# Shaping a minibinder for a bacterial head-tail adaptor protein

The target is a bacterial head-tail adaptor protein.

Target sequence: MYLVIQKRKKTVEKGRPVETWEDYHKCWCDVKSLYGKELYSALEAKLENVVNFETRFCLKLEALNTKEYRVKWGERVFNIIAADYGKYKRRKIVIKAQEIV

Starting binder sequence: NNNELKVLTFRVKVLGKEKTVRIKYRGDLSKVVDKLLKEMAKVFKAMLRLAKKRGVSPAEVRREAVRIIRVFQRQIERLIEEAQNQ

Co-folded model of the target and the binder:
Amino acid sequence: MYLVIQKRKKTVEKGRPVETWEDYHKCWCDVKSLYGKELYSALEAKLENVVNFETRFCLKLEALNTKEYRVKWGERVFNIIAADYGKYKRRKIVIKAQEIV
Amino acid sequence: NNNELKVLTFRVKVLGKEKTVRIKYRGDLSKVVDKLLKEMAKVFKAMLRLAKKRGVSPAEVRREAVRIIRVFQRQIERLIEEAQNQ
Repeated sequence: MYLVIQKRKKTVEKGRPVETWEDYHKCWCDVKSLYGKELYSALEAKLENVVNFETRFCLKLEALNTKEYRVKWGERVFNIIAADYGKYKRRKIVIKAQEIV
Repeated sequence: NNNELKVLTFRVKVLGKEKTVRIKYRGDLSKVVDKLLKEMAKVFKAMLRLAKKRGVSPAEVRREAVRIIRVFQRQIERLIEEAQNQ
């Protein structure tokens, strides 16, 4: 699974403030559903709106937060709930996220 | 400071019956989301048991599951928006 982590960027275009998203980091990840098995089977897949993205830790990922960063997975865009790497002794990072619909 | 105890309360209908969900948390977004997902699983399990007892069709179970997810998703969205606006 290929991820693009994006950072919020505030610029000015024609005198007006504009918020855009720029690519910050790209990585291969595993994706794990946080929905229960019974709920997932009833929904026929593709409704995994809250997931864990699991990838190798790197220093750029220490900066992740809910306000300034998001995850893009193909056409799907996710808000970051938390990024956890202390629990994994900086070997991997687990990014909990909710899809923006 | 994130040490303040907060309570999230909302109602969700499960096959016509209202259930109140109440979650206490201290500003850790990841933990409150985990609690919400755990509560959603309990609500869904209760819905499946009731649906089996009443003979509810698979299509109606699917619609009810989507509705339950949307209720919990809106609560998570509100919590995220609050964290983004602090």

All structures and effects on binding here are a prediction model's presumably reasonable guesses, and none has been measured.

## The binder's two helices

Problem: What does L to F at position 48, in the binder's first helix, do?

Solution: It is predicted to be tolerated. L48 only grazes target E38, while the larger F48 rests against target E38 and A42. The added contact brings no clear benefit, so the starting sequence remains the working design.

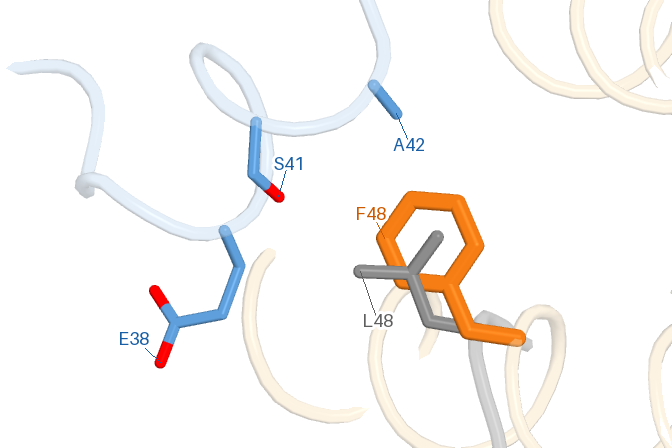
L to F at position 48 near target E38, S41 and A42, with the old side chain gray, the new one orange and target residues blue. Throughout, dashed lines are the polar contacts of just the one model drawn; only those that persist from model to model count as bonds in the text.

Problem: What about L to Q at position 29 with S to Y at position 30, both in the first helix?

Solution: The pair is a predicted loss and is dropped. L29 lies against target I81 and S30 hydrogen-bonds to target K96, but neither replacement can be placed reliably. Lost hydrophobic packing, crowding by tyrosine or both could be responsible.

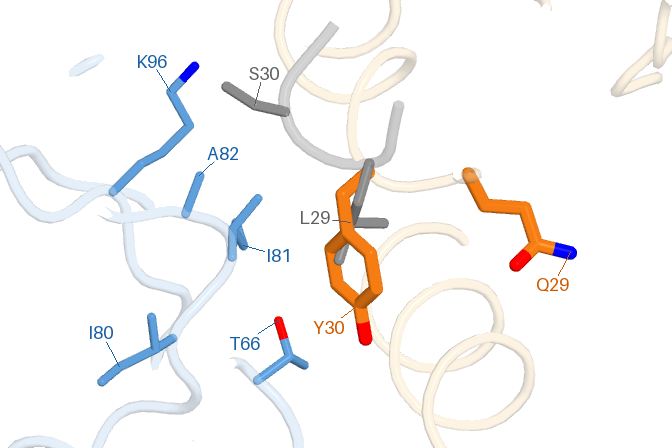
L to Q at position 29 and S to Y at position 30, overlaid on the earlier pose near target I81, A82 and K96.

Problem: How does I to H at position 76, in the second helix, fare?

Solution: The variant is less likely to bind, by the model. I76 packs against target Q98, whereas the placement of H76 is uncertain. A polar ring may be a poor substitute for a branched hydrocarbon here, and I76 stays.

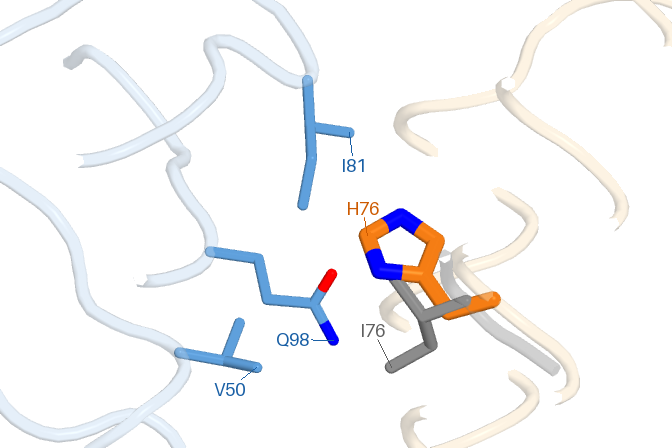
I to H at position 76, overlaid on the earlier pose near target V50, I81 and Q98.

Problem: What follows from L to E at position 37, in the first helix?

Solution: The substitution is predicted to be damaging and is set aside. L37 sits against target L34 and Y35, and the model finds no dependable arrangement for E37. This hydrophobic patch probably offers a carboxylate little in return for shedding its water.

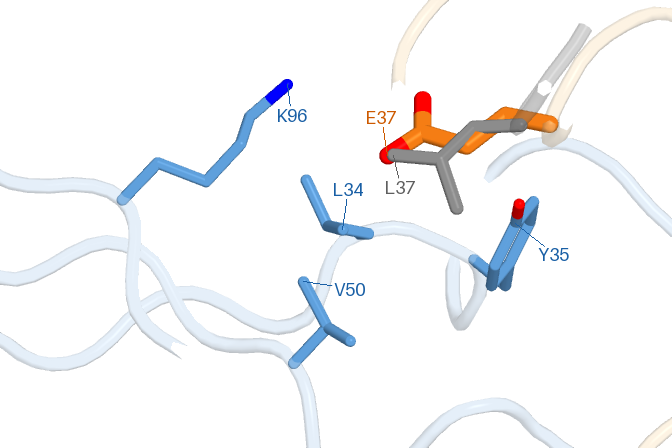
L to E at position 37, with target L34, Y35, V50 and K96.

Problem: What does E to R at position 77, in the second helix, bring?

Solution: It brings a predicted gain, and R77 enters the working design. E77 scarcely reaches target Q98, while R77 hydrogen-bonds to it through the binder's backbone. Since that bond does not use the side chain, arginine may help indirectly, through local charge or the seating of the helix.

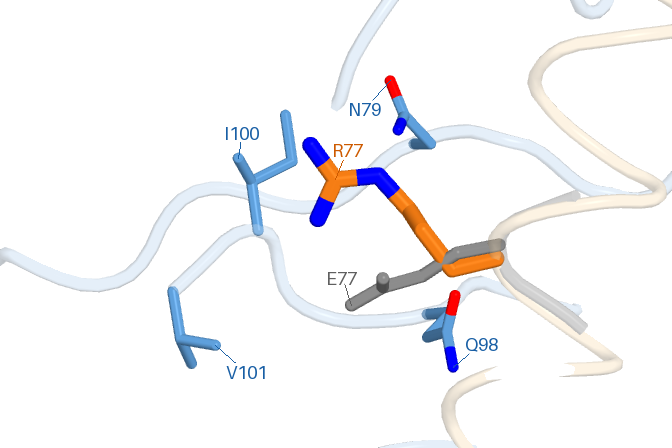
E to R at position 77, with target N79, Q98, I100 and V101.

## Around the target helix at L39

Problem: How does the working design respond to I to N at position 69, in the second helix?

Solution: It is about as likely to bind, by the model, and I69 is retained in this round. Asparagine trades packing against target L39 and L43 for contact with target L47 and a hydrogen bond to target N49. Nearby, binder Q73 swaps a hydrogen bond to target Y35 for one to Q98, and binder R77 loses its backbone bond. These exchanges seem to cancel.

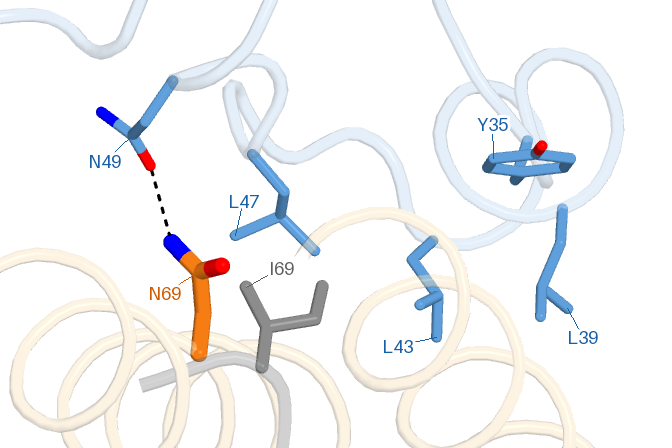
I to N at position 69, with target Y35, L39, L43, L47 and N49.

Problem: What happens with A to I at position 41, in the first helix?

Solution: There is no clear predicted change, and the working design stays as it is. A41 has no consistent partner, and I41 merely brushes target G36, while binder F44 picks up target A42. In this pose the larger side chain apparently finds little to cover.

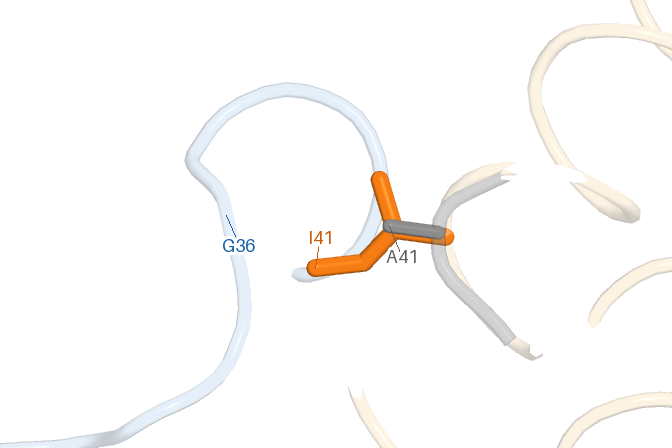
A to I at position 41, with target G36.

Problem: What is the effect of F to Y at position 44, one turn along?

Solution: It is predicted to be advantageous, and Y44 is carried forward. F44 leans on target E38 and L39. Y44 keeps only L39, while binder R70 gains contact with target L47. No hydrogen bond to the target appears for the new hydroxyl, so the contacts do not fully explain the result.

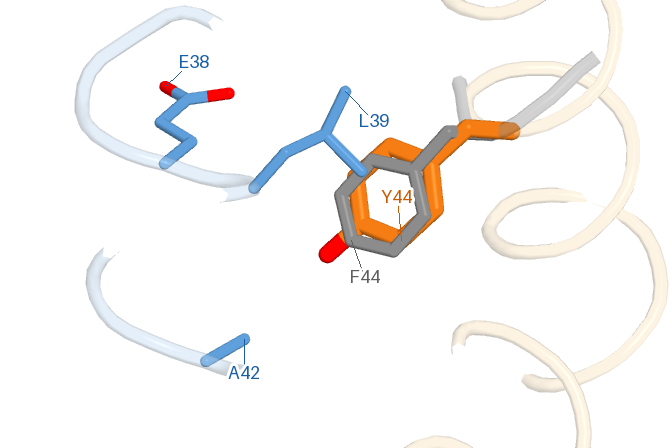
F to Y at position 44, with target E38, L39 and A42.

Problem: What if A to I at position 41 and I to N at position 69 are now made together?

Solution: The design is more likely to bind, by the model, and both are kept. The pose shifts, and I41 lies against target L39 and Y40, where alanine had no steady partner. At position 69, packing against target Y35 and L47 gives way to contact with L47 and a hydrogen bond to target N49. Binder Y44 adds target Y40 and L47, and binder K38 meets target Y35. Binder M40 and Q73 let go of that tyrosine, and binder R70 leaves target L47.

Each substitution was neutral alone, but both were tested before Y44 arrived. The predicted gain may therefore depend on their pairing, on Y44 or on both.

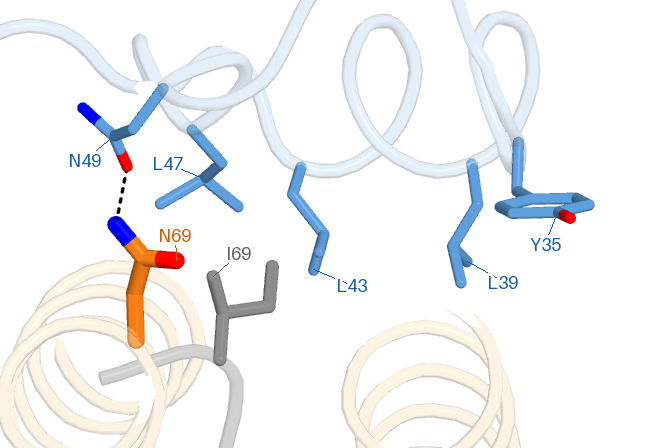
I to N at position 69, with target Y35, L39, L43, L47 and N49.

## Along the binder's second helix

Problem: How does I to H at position 76 fare in this working design?

Solution: It gives a large predicted loss and is rejected. I76 still rests on target Q98, and the histidine variant again has no reliable pose. The preference for isoleucine seems to survive the rearrangement elsewhere.

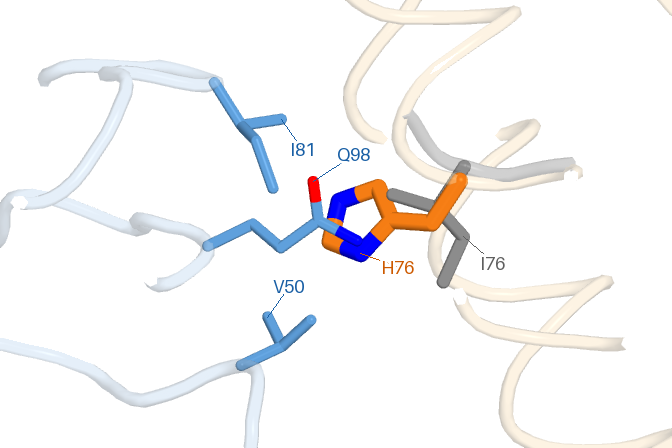
I to H at position 76, laid onto the earlier pose beside target V50, I81 and Q98.

Problem: What does R to E at position 62 do?

Solution: It is predicted to be severely damaging, so R62 stays. Arginine lies along target E44 and A45 and forms a salt bridge with E44. The position of E62 is unresolved, but reversing the charge would presumably turn that attraction into repulsion.

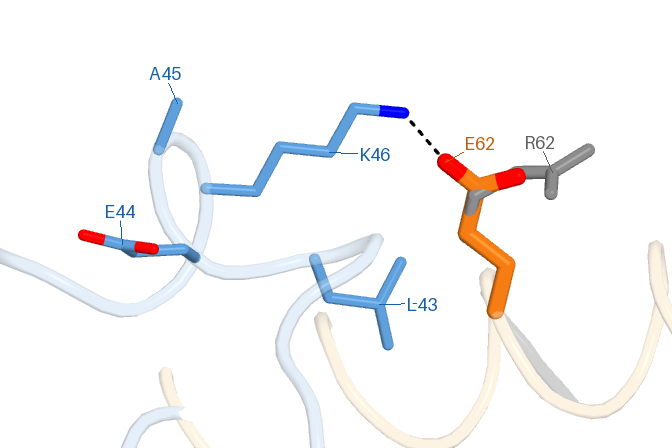
R to E at position 62, with target L43, E44, A45 and K46.

Problem: What comes of I to F at position 76?

Solution: By the model, the variant is far less likely to bind, and it is discarded. I76 packs against target Q98, while F76 cannot be placed with confidence. Hydrophobicity alone is evidently not enough, and a rigid ring may fit badly, as with histidine.

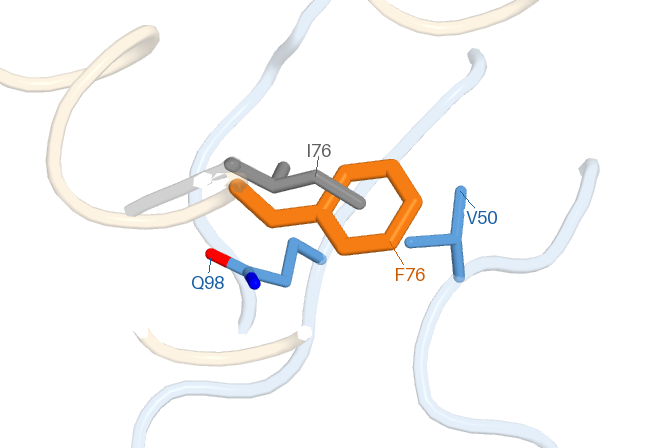
I to F at position 76, overlaid on the earlier pose near target V50 and Q98.

Problem: Where does N to F at position 69 lead?

Solution: It leads to a large predicted loss, and N69 remains. F69 spreads over target Y35, L39, L43 and L47 but gives up the hydrogen bond to target N49. Binder I41 and Y44 both lose target Y40, and binder K38 loses target Y35. The ring seems to win its contacts at the first helix's expense, and a new salt bridge from binder R77 to target E48 does not compensate.

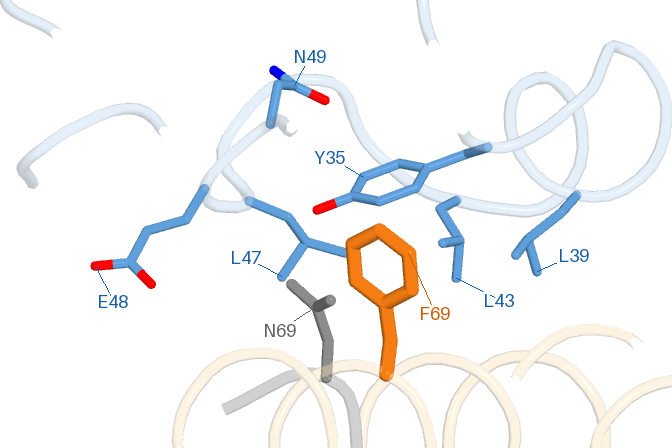
N to F at position 69, with target Y35, L39, L43, L47, E48 and N49.

## Across the interface, from target Y40 to T66

Problem: What happens with I to Y at position 41?

Solution: The result is a predicted loss, so I41 is kept. Isoleucine covers target L39 and Y40, whereas tyrosine meets target G36 and L39. Although binder L48 also gains target L39, losing the fit against Y40 may matter more.

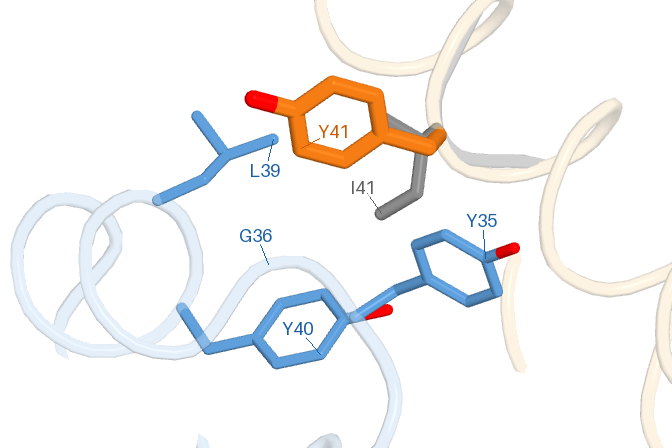
I to Y at position 41, with target Y35, G36, L39 and Y40.

Problem: How do K to Y at position 38, in the first helix, and Q to A at position 84, in the second, fare together?

Solution: They are predicted to be damaging, and neither is adopted. K38 lies against target Y35, but Y38 finds no lasting partner. A84 touches target T66 and K67, yet a methyl group cannot reproduce glutamine's hydrogen bonds to target N79 and the T66 backbone. Either loss could account for the outcome.

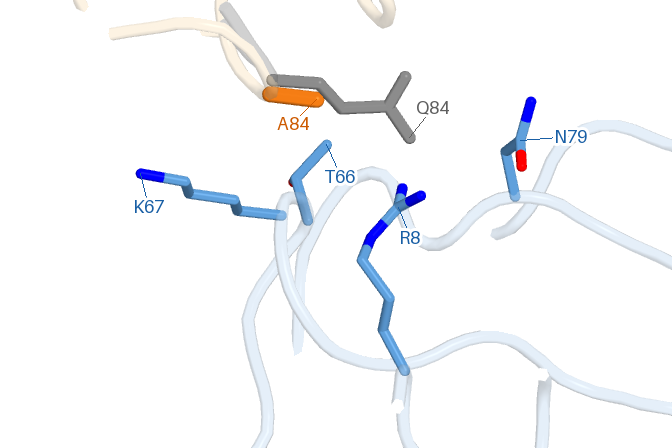
Q to A at position 84, with target R8, T66, K67 and N79.

Problem: What about V to L at position 61 with I to Q at position 76, both in the second helix?

Solution: This variant is much less likely to bind, by the model, and is dropped. V61 only skims target L43 and I76 rests on target Q98, while neither replacement has a trustworthy placement. Earlier rounds cast suspicion on position 76, but this one cannot separate the two.

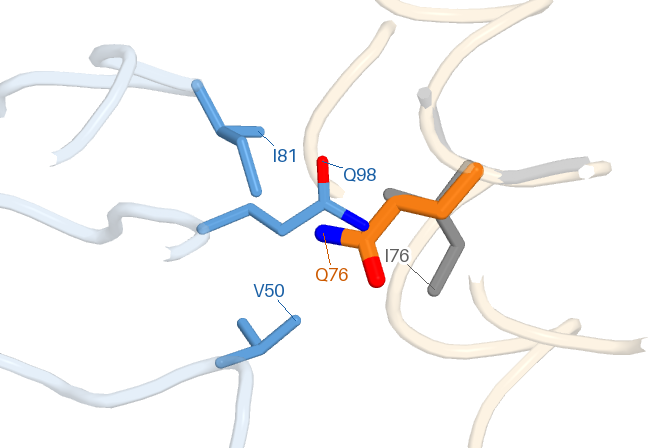
I to Q at position 76, overlaid on the earlier pose near target V50, I81 and Q98.

Problem: What follows from D to I at position 34, in the first helix, with N to T at position 69?

Solution: A large predicted loss follows, leaving the working design unchanged. D34 touches target Y35 and forms a salt bridge with target K96, while N69 engages target L47 and N49. The variant's pose is uncertain. Isoleucine cannot pair with a charge and threonine may be too short to reach N49, so either could contribute.

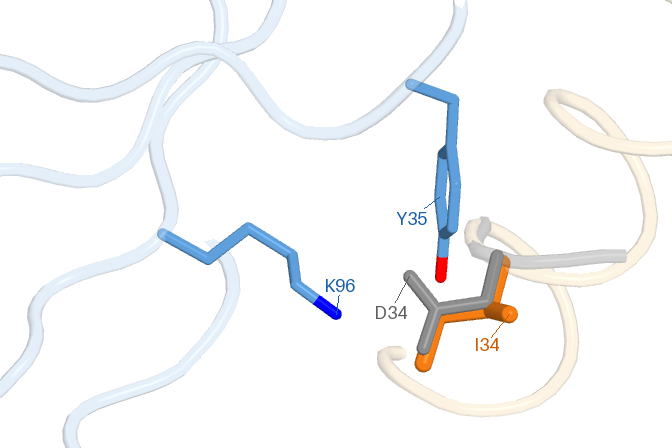
D to I at position 34, overlaid on the earlier pose near target Y35 and K96.

Problem: What is the effect of N to S at position 2, in the binder's N-terminal loop, with Q to R at position 84?

Solution: The pair is predicted to be strongly damaging and is not kept. Neither residue at position 2 makes steady contact. R84 preserves the hydrogen bonds to target T66 and N79 but brings a positive charge close to target R8. Some contacts form elsewhere, while binder S30 loses a hydrogen bond to target K96, and binder K38 and I41 lose target Y35 and Y40 respectively. Repulsion is a plausible cause, though R84 is not tested alone.

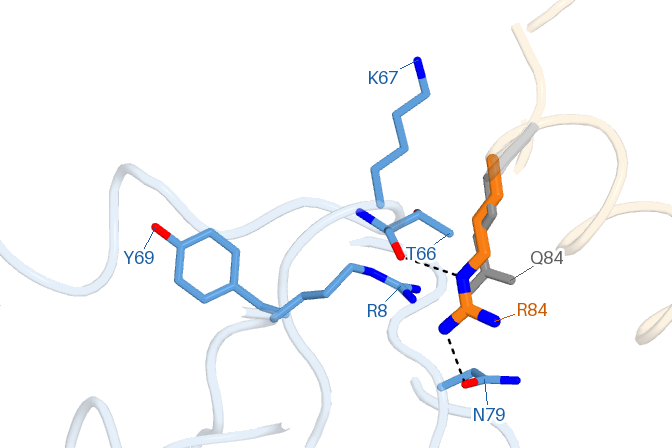
Q to R at position 84, with target R8, T66, K67 and N79.

## The whole interface

The best design carries A to I at position 41, F to Y at position 44, I to N at position 69 and E to R at position 77. By the model, it is far more likely to bind than the start, and its interface is predicted with confidence.

Its sequence is: NNNELKVLTFRVKVLGKEKTVRIKYRGDLSKVVDKLLKEMIKVYKAMLRLAKKRGVSPAEVRREAVRINRVFQRQIRRLIEEAQNQ

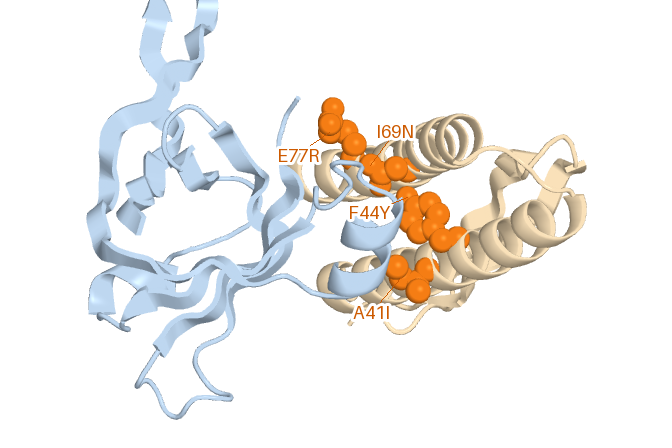
The whole final complex, with the target pale blue, the binder pale orange and side chains that differ from the start as orange spheres.

On the binder's first helix, the predictions favor a hydrophobic stripe with polar anchors. Binder L29 and V33 cover target I81, binder L37 meets target Y35 and V50, and binder K38 also lies on Y35. A branched I41 and an aromatic Y44 share target L39 and Y40. A small hydroxyl side chain at position 30 and an acid at position 34 hold target K96, though both are varied only alongside other substitutions.

On the second helix, they favor a positive R62 opposite target E44, a compact amide at position 69 for target N49 when I41 and Y44 are present, and isoleucine at position 76 against target Q98. Binder Q73 and R77 hydrogen-bond to that same glutamine and binder I80 packs against it, while a neutral Q84 bonds to target T66 and N79.

The predictions argue against acids at binder positions 37 and 62, against the rings tried at positions 41, 69 and 76, and more tentatively against a positive charge near target R8. They favor side chains matched in shape and charge that let both helices sit on the target together, even where a bulkier residue would touch more of it.